Designing a minibinder against a putative quinol monooxygenase

The starting design is a helical minibinder of 94 residues, set against a putative quinol monooxygenase from Aliamphritea, or possibly one domain of it. All structures and outcomes here are computed rather than measured, and each effect reflects how a predicted interface scores.

Target sequence: MAITRINQFQASSGNEENMQLFLLSLVPYISGSPGCISCEVLRNDDNPSQCIVLERWESKDAHRASVANFPQKDMHAAMVLFTTSPQGWYYSPVAEQAAI

Starting design: MAKILFKKAIKKIVKLLKKMKPSGTDNRLLLAIAILLEIKKYVREVKANGEPVDPEDIEEIRKVIMKYAPPESKDFIKRRILPVMERIAKEAKQ

Predicted starting complex, target first:
């Protein structure tokens, strides 16, 4: 069953556009990773310094493999763009839902 | 006016690329993001002057990036940075 991953990011002051550009630069990598179904960067319209990356994966293991293969030095370098360490969680549907 | 903005952007982008060390990971990513921001600013400024962004100037920016990128960073730039530049360029169309 497909799994949803939501990663949350909060830009440090003055880095809003830089963070958005960084997150967009992740999309080719994430989307090209084995088992990635989709990847989208979303901005919170009520708090534009906040973004999420909304991902769908074939499995949790596929997402974990993508994370493990990502160059940690690039992620470390990006930490100056955020106020706190980014956080993420897995989500499953609460119930079966009809597609309309 | 677009030509003046183009030359200004090229100078800034070349300067950022020259700072990019072949193995400097902290340096490489943030410099690449700064380059993307300069491209986005250039597009914004040209459109603010009421001018269309010339596709040939976008292609020249790509050529400059690949010319000055350190050899060890070219694959990184092709896979993760140039696609974002393409999105910025696509949004620039009127």
């Amino acid at each position: 069953m497909a799994i949803t991953r939501i990663n949350q990011f909060q830009a440090s002051s003055g880095n809003e556009e830089n963070m958005q550009l960084f997150l967009l630069s992740l999309v080719p990598y994430i989307s090209g990773s084995p088992g990635c179904i989709s990847c989208e960067v979303l901005r919170n319209d009520d708090n534009p310094s906040q973004c999420i990356v909304l991902e769908r994966w074939e499995s949790k293991d596929a997402h974990r493999a993508s994370v493990a293969n990502f160059p940690q030095k690039d992620m470390h370098a990006a930490m100056v763009l955020f106020t706190t360490s980014p956080q993420g969680w897995y989500y499953s549907p609460v119930a079966e839902q009809a597609a309309i | 006016m677009a030509k003046i903005l183009f030359k200004k952007a090229i100078k800034k982008i070349v300067k950022l690329l020259k700072k990019m060390k072949p193995s400097g990971t902290d340096n490489r990513l943030l410099l690449a993001i700064a380059i993307l921001l300069e491209i986005k600013k250039y597009v914004r400024e040209v459109k603010a002057n009421g001018e269309p962004v010339d596709p040939e100037d976008i292609e020249e920016i790509r050529k400059v990036i690949m010319k000055y990128a350190p050899p060890e960073s070219k694959d990184f730039i092709k896979r993760r940075i140039l696609p974002v530049m393409e999105r910025i360029a696509k949004e620039a169309k009127q």

The binder's second and fourth helices rest on a mostly helical target surface. Binder Leu29, Leu30, Ile33, Leu36 and Leu37 cover a patch including target Leu21, Phe22, Val80 and Leu81, while binder Pro83 and Val84 lie against target Leu24, Ser25 and Pro28. Salt bridges join binder Arg28 and Arg80 to target Asp74, and binder Lys40 and Arg44 to target Glu17. Each round changes the best design so far.

1. Binder Arg80 lies against target Phe70 and pairs with Asp74. What does Arg80Lys do? Result: The variant is a far poorer predicted binder, with no reliable placement on the target. Lysine keeps the charge, so arginine's reach and flat, hydrogen-bonding tip probably matter.

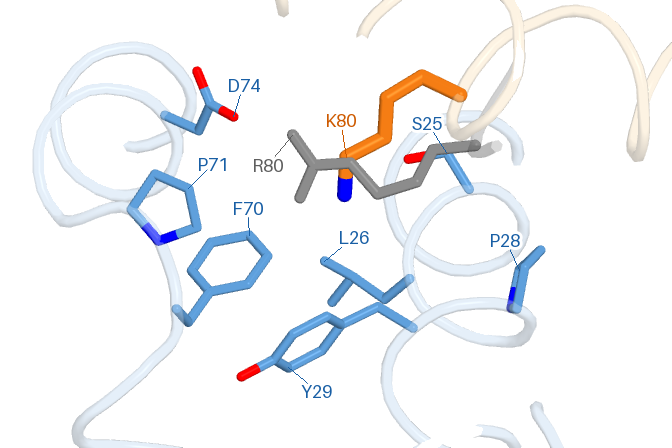
Arg80Lys, overlaid on the earlier pose near target Phe70 and Asp74, with the old side chain gray, the new one orange and target residues blue. The close-ups each come from a single predicted structure, whose polar contacts are dashed; the text follows the consensus of the predictions, so the two can differ.

2. Binder Arg28 and Arg80 pair with target Asp74, and binder Leu30 touches target Val80 and Leu81. How does Arg28Gln + Leu30Tyr + Arg80Lys fare? Result: It is inferior by the score. The binder sits differently: Gln28 has no lasting contact, Tyr30 hydrogen-bonds to target Asn7 and Ser85, and Lys80 to the target Phe70 backbone. These bonds apparently cannot replace the lost salt bridges and packing.

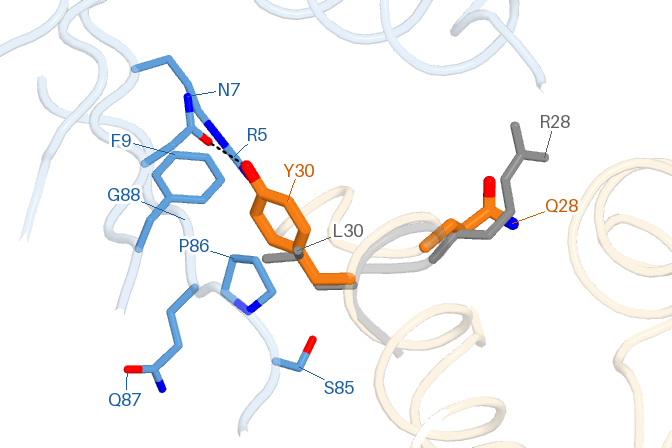
Leu30Tyr and Arg28Gln, with the old binder overlaid on the new pose, and target Asn7, Ser85 and Pro86.

3. Binder Arg79 only grazes target Pro28. What follows from Arg79Asn? Result: The calculation favors it, and it becomes the best design so far. Asn79 grazes Pro28 just as lightly, so the contacts do not explain the gain.

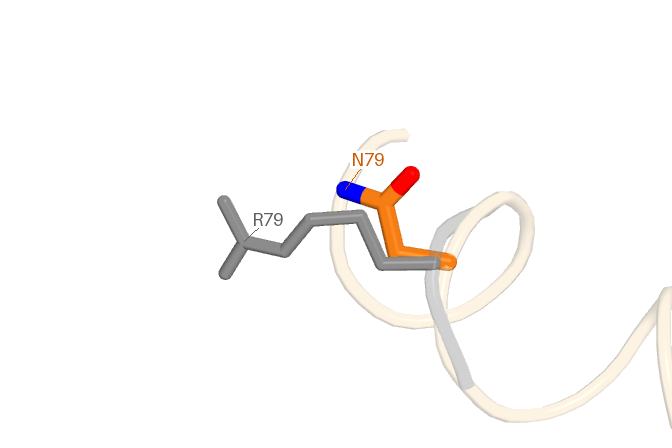
Arg79Asn, with no target residue near enough to draw.

4. Binder Leu29 meets target Phe22, Asp74 and Ala78, while binder Ile13 and Pro55 have no lasting target contact. What about Ile13Val + Leu29Val + Pro55Gln? Result: This design is predicted to bind better, and all three changes carry forward. Val29 keeps Phe22 and Asp74, and the other two remain off the interface. A smaller nonpolar residue seems sufficient at 29, but no single change can be credited.

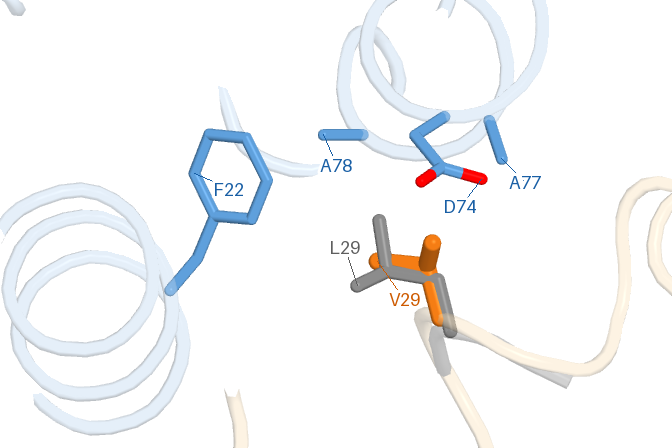
Leu29Val beside target Phe22, Asp74 and Ala78.

5. Binder Lys40 lies along target Glu17 and forms a salt bridge with it. How does Lys40Ser compare? Result: It is a poorer predicted binder. Ser40 hydrogen-bonds to Glu17, which probably does not make up for lysine's charge and long chain.

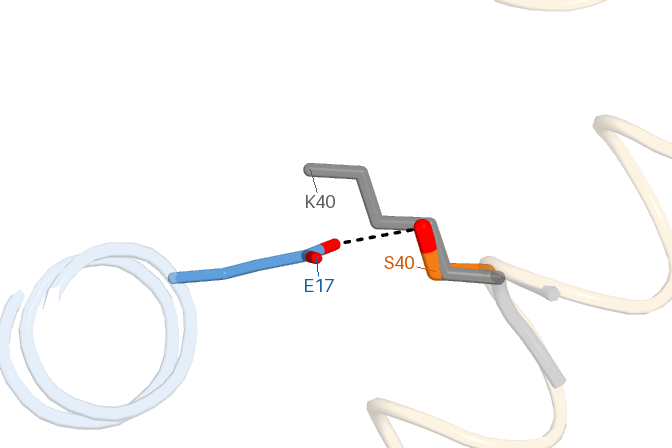
Lys40Ser beside target Glu17.

6. Binder Gly24, in a loop, brushes target Lys73; Ile33 contacts target Asn18, Leu21 and Phe22; and Arg44 pairs with target Glu17. What comes of Gly24Asp + Ile33Leu + Arg44Tyr? Result: The calculation strongly disfavors it. Asp24 and Tyr44 hold no contact, Leu33 loses Asn18, and binder Leu30 leaves target Leu81. Looser packing and the missing salt bridge may both contribute.

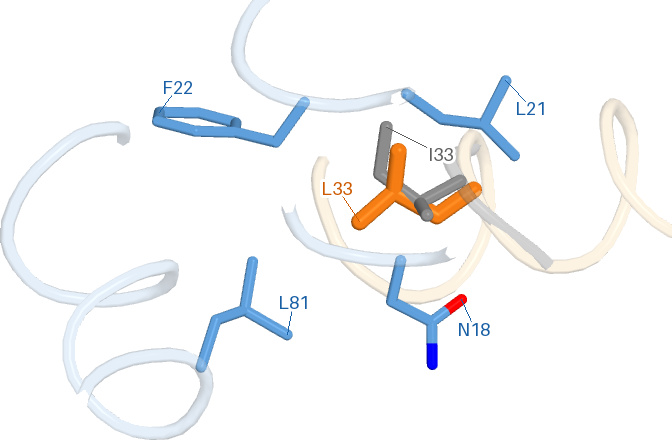
Ile33Leu with target Asn18, Leu21, Phe22 and Leu81.

7. Binder Val29 rests against target Phe22 and Asp74. What is the effect of Val29Asn? Result: Predicted binding is much worse, and no dependable pose emerges. Leucine and valine both fit here, suggesting that a polar amide is costly to bury against the aromatic ring.

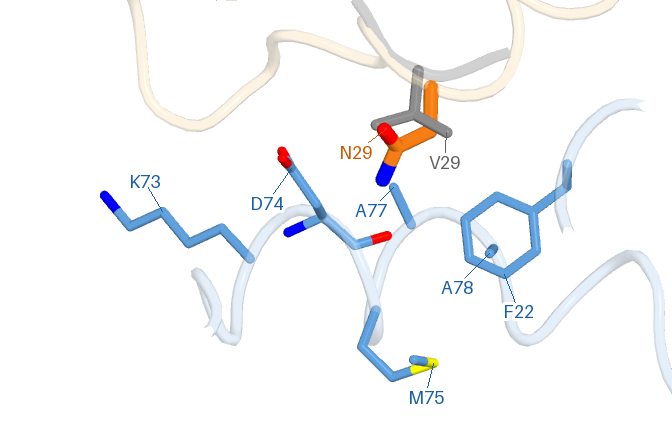
Val29Asn, overlaid on the earlier pose near target Phe22 and Asp74.

8. Binder Val84 sits against target Leu24 and Ser25. What does Val84Ile do? Result: It is far inferior by the score. Ile84 keeps the same partners, and binder Lys40 gains target Leu21, so the contacts do not account for the drop. The site may lack room for another carbon.

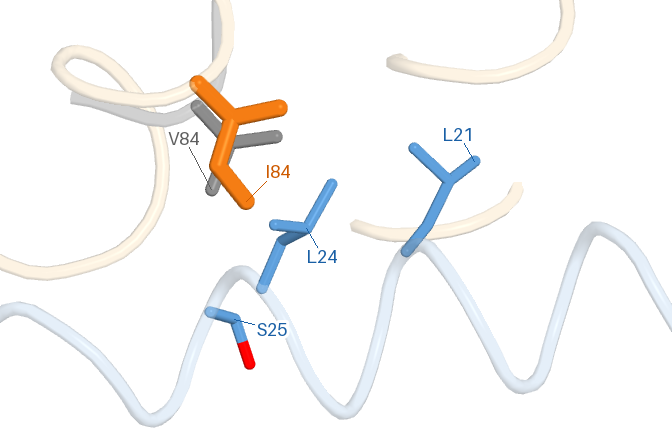
Val84Ile with target Leu21, Leu24 and Ser25.

9. Binder Lys40 still pairs with and lies along target Glu17. How does Lys40Arg fare? Result: The variant is predicted to bind worse. Arg40 keeps the salt bridge but not the packing, which suggests that shape matters as well as charge.

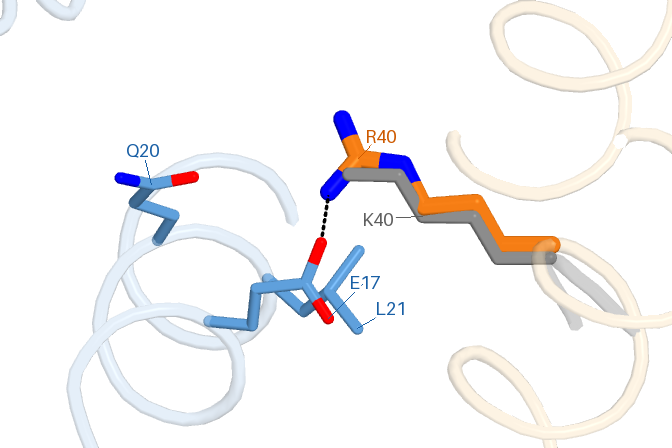
Lys40Arg with target Glu17, Gln20 and Leu21.

10. Binder Leu37 touches target Glu17 and Leu21, Lys40 pairs with target Glu17, and Ile81 skims target Ser25. What follows from Leu37Lys + Lys40Asn + Ile81Gln? Result: This is a much poorer predicted binder. Lys37 keeps its partners and hydrogen-bonds to target Asn18, Asn40 only hydrogen-bonds to Glu17, and Gln81 loses touch. Binder Arg80 also loses a hydrogen bond to the target Ser25 backbone. Polar groups replacing nonpolar ones may be part of the cost.

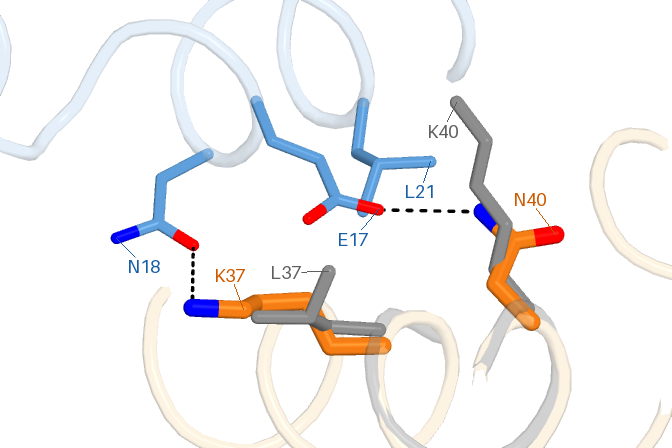
Leu37Lys and Lys40Asn with target Glu17, Asn18 and Leu21.

11. Binder Arg44 pairs with target Glu17, while binder Phe76 and Ile88 lightly touch target Asp74 and Leu21, respectively. What about Arg44Tyr + Phe76Gln + Ile88His? Result: It is heavily disfavored by the calculation, which cannot place the binder reliably. Besides removing a salt bridge, the changes replace nonpolar residues that may support the binder's fold.

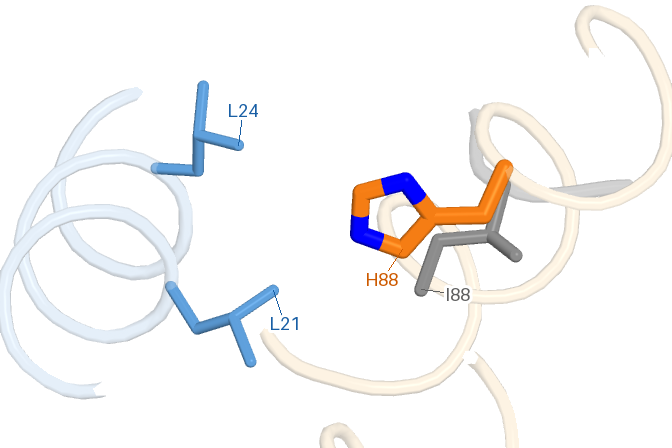
Ile88His, overlaid on the earlier pose near target Leu21 and Leu24.

12. Binder Leu30 covers target Val80 and Leu81, Arg44 pairs with target Glu17, and Phe76 brushes target Asp74. How does Leu30Arg + Arg44Glu + Phe76His compare? Result: Predicted binding is far worse. Arg30 has no lasting contact, Glu44 brings negative charge near Glu17, and His76 still brushes Asp74. Binder Val29 gains target Ala77, but Ile33 loses target Leu21. Repulsion and lost nonpolar packing are both plausible causes.

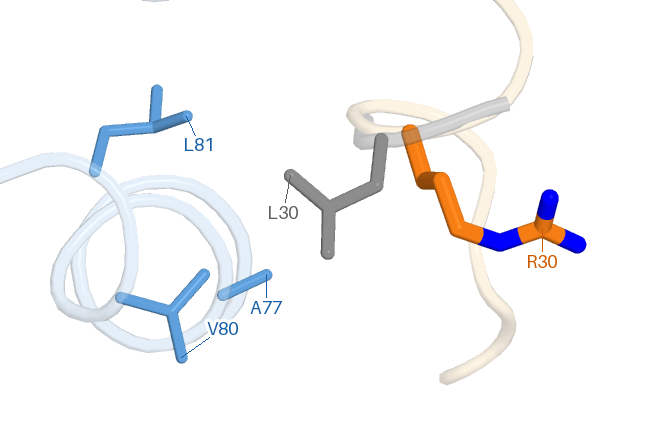
Leu30Arg with target Ala77, Val80 and Leu81.

13. Binder Ile81 makes only slight contact with target Ser25. What comes of Ile81Gly? Result: By the score, it is greatly inferior. Gly81 makes no lasting contact, though binder Arg87 now lies against target Leu24. The small contact changes hardly explain this; isoleucine may brace the fourth helix, which glycine would loosen.

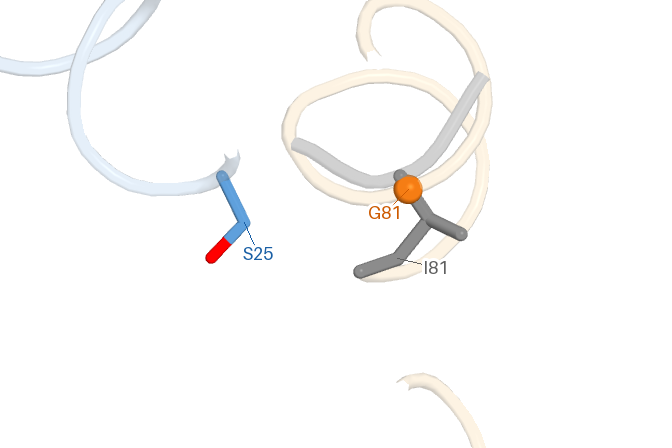
Ile81Gly beside target Ser25.

14. Binder Leu36 contacts target Leu21, Asn79 grazes target Pro28, and Arg80 engages target Ser25, Phe70 and Asp74. What does Leu36Gln + Asn79Gln + Arg80His do? Result: The calculation strongly disfavors it. In an altered pose, Gln36 merely brushes target Asn18, His80 brushes target Leu21, and Gln79 holds no contact. Losing Arg80 is a likely cause, given round 1, though the others may contribute.

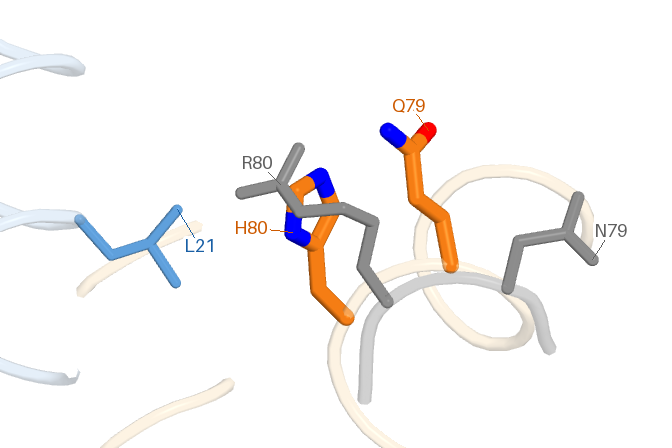
Arg80His and Asn79Gln, with the old binder overlaid on the new pose, and target Leu21.

15. Binder Arg87 skims target Leu24 and Val27, while binder Lys8 and Ala32 have no lasting target contact. How does Lys8Glu + Ala32Gly + Arg87Tyr fare? Result: It is a better predicted binder, and all three changes are kept. Tyr87 settles against Leu24, while Glu8 and Gly32 stay off the interface. An aromatic ring plausibly suits that leucine, but its effect is not isolated.

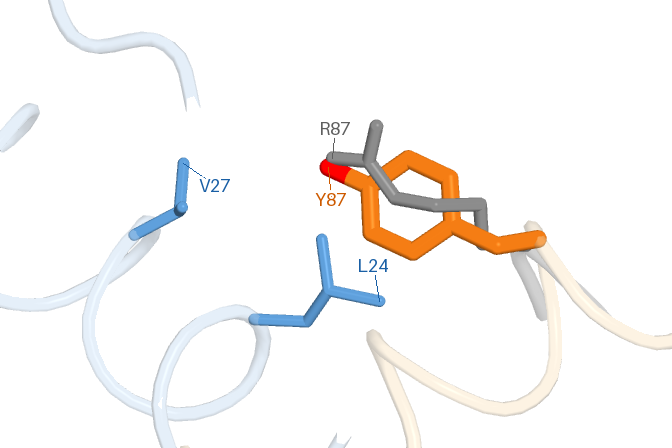
Arg87Tyr with target Leu24 and Val27.

16. Binder Lys40 now only grazes target Glu17. What is the effect of Lys40Glu? Result: The variant is predicted to bind worse. Glu40 sits close to Glu17, and the like charges probably repel.

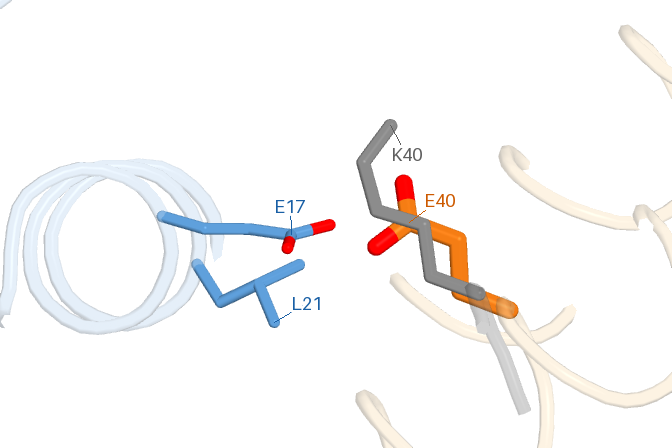
Lys40Glu with target Glu17 and Leu21.

The best design overall comes from round 15 and carries Lys8Glu + Ile13Val + Leu29Val + Ala32Gly + Pro55Gln + Arg79Asn + Arg87Tyr. It is far superior to the start by the score, and its interface is predicted with confidence.

Final design: MAKILFKEAIKKVVKLLKKMKPSGTDNRVLLGIAILLEIKKYVREVKANGEPVDQEDIEEIRKVIMKYAPPESKDFIKNRILPVMEYIAKEAKQ

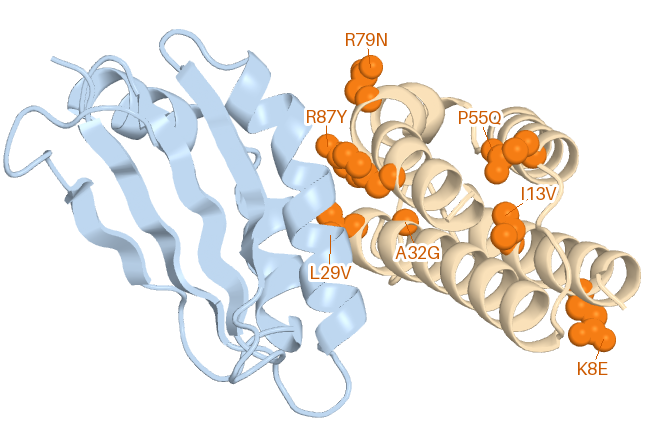
The final complex, with the target pale blue, the binder pale orange and side chains that differ from the start as orange spheres.

Against this target, the predictions favor a nonpolar center flanked by positive charges. Binder Val29, Leu30, Ile33, Leu36 and Leu37 supply aliphatic side chains for the patch around target Leu21, Phe22, Val80 and Leu81. Binder Pro83 meets target Pro28, while compact Val84 and aromatic Tyr87 meet target Leu24.

At the edges, the predictions favor arginine at binder position 80, where it engages target Ser25, Phe70 and Asp74. Binder Arg28 also pairs with target Asp74, and binder Arg44 with target Glu17, though both are tested only alongside other changes. Lysine outperforms serine, arginine and glutamate at binder position 40.

The calculation disfavors polar residues in the nonpolar center, most clearly at binder position 29, as well as negative charge near target Glu17 and glycine in place of binder Ile81. Even conservative changes, such as Arg80Lys and Val84Ile, carry large predicted costs.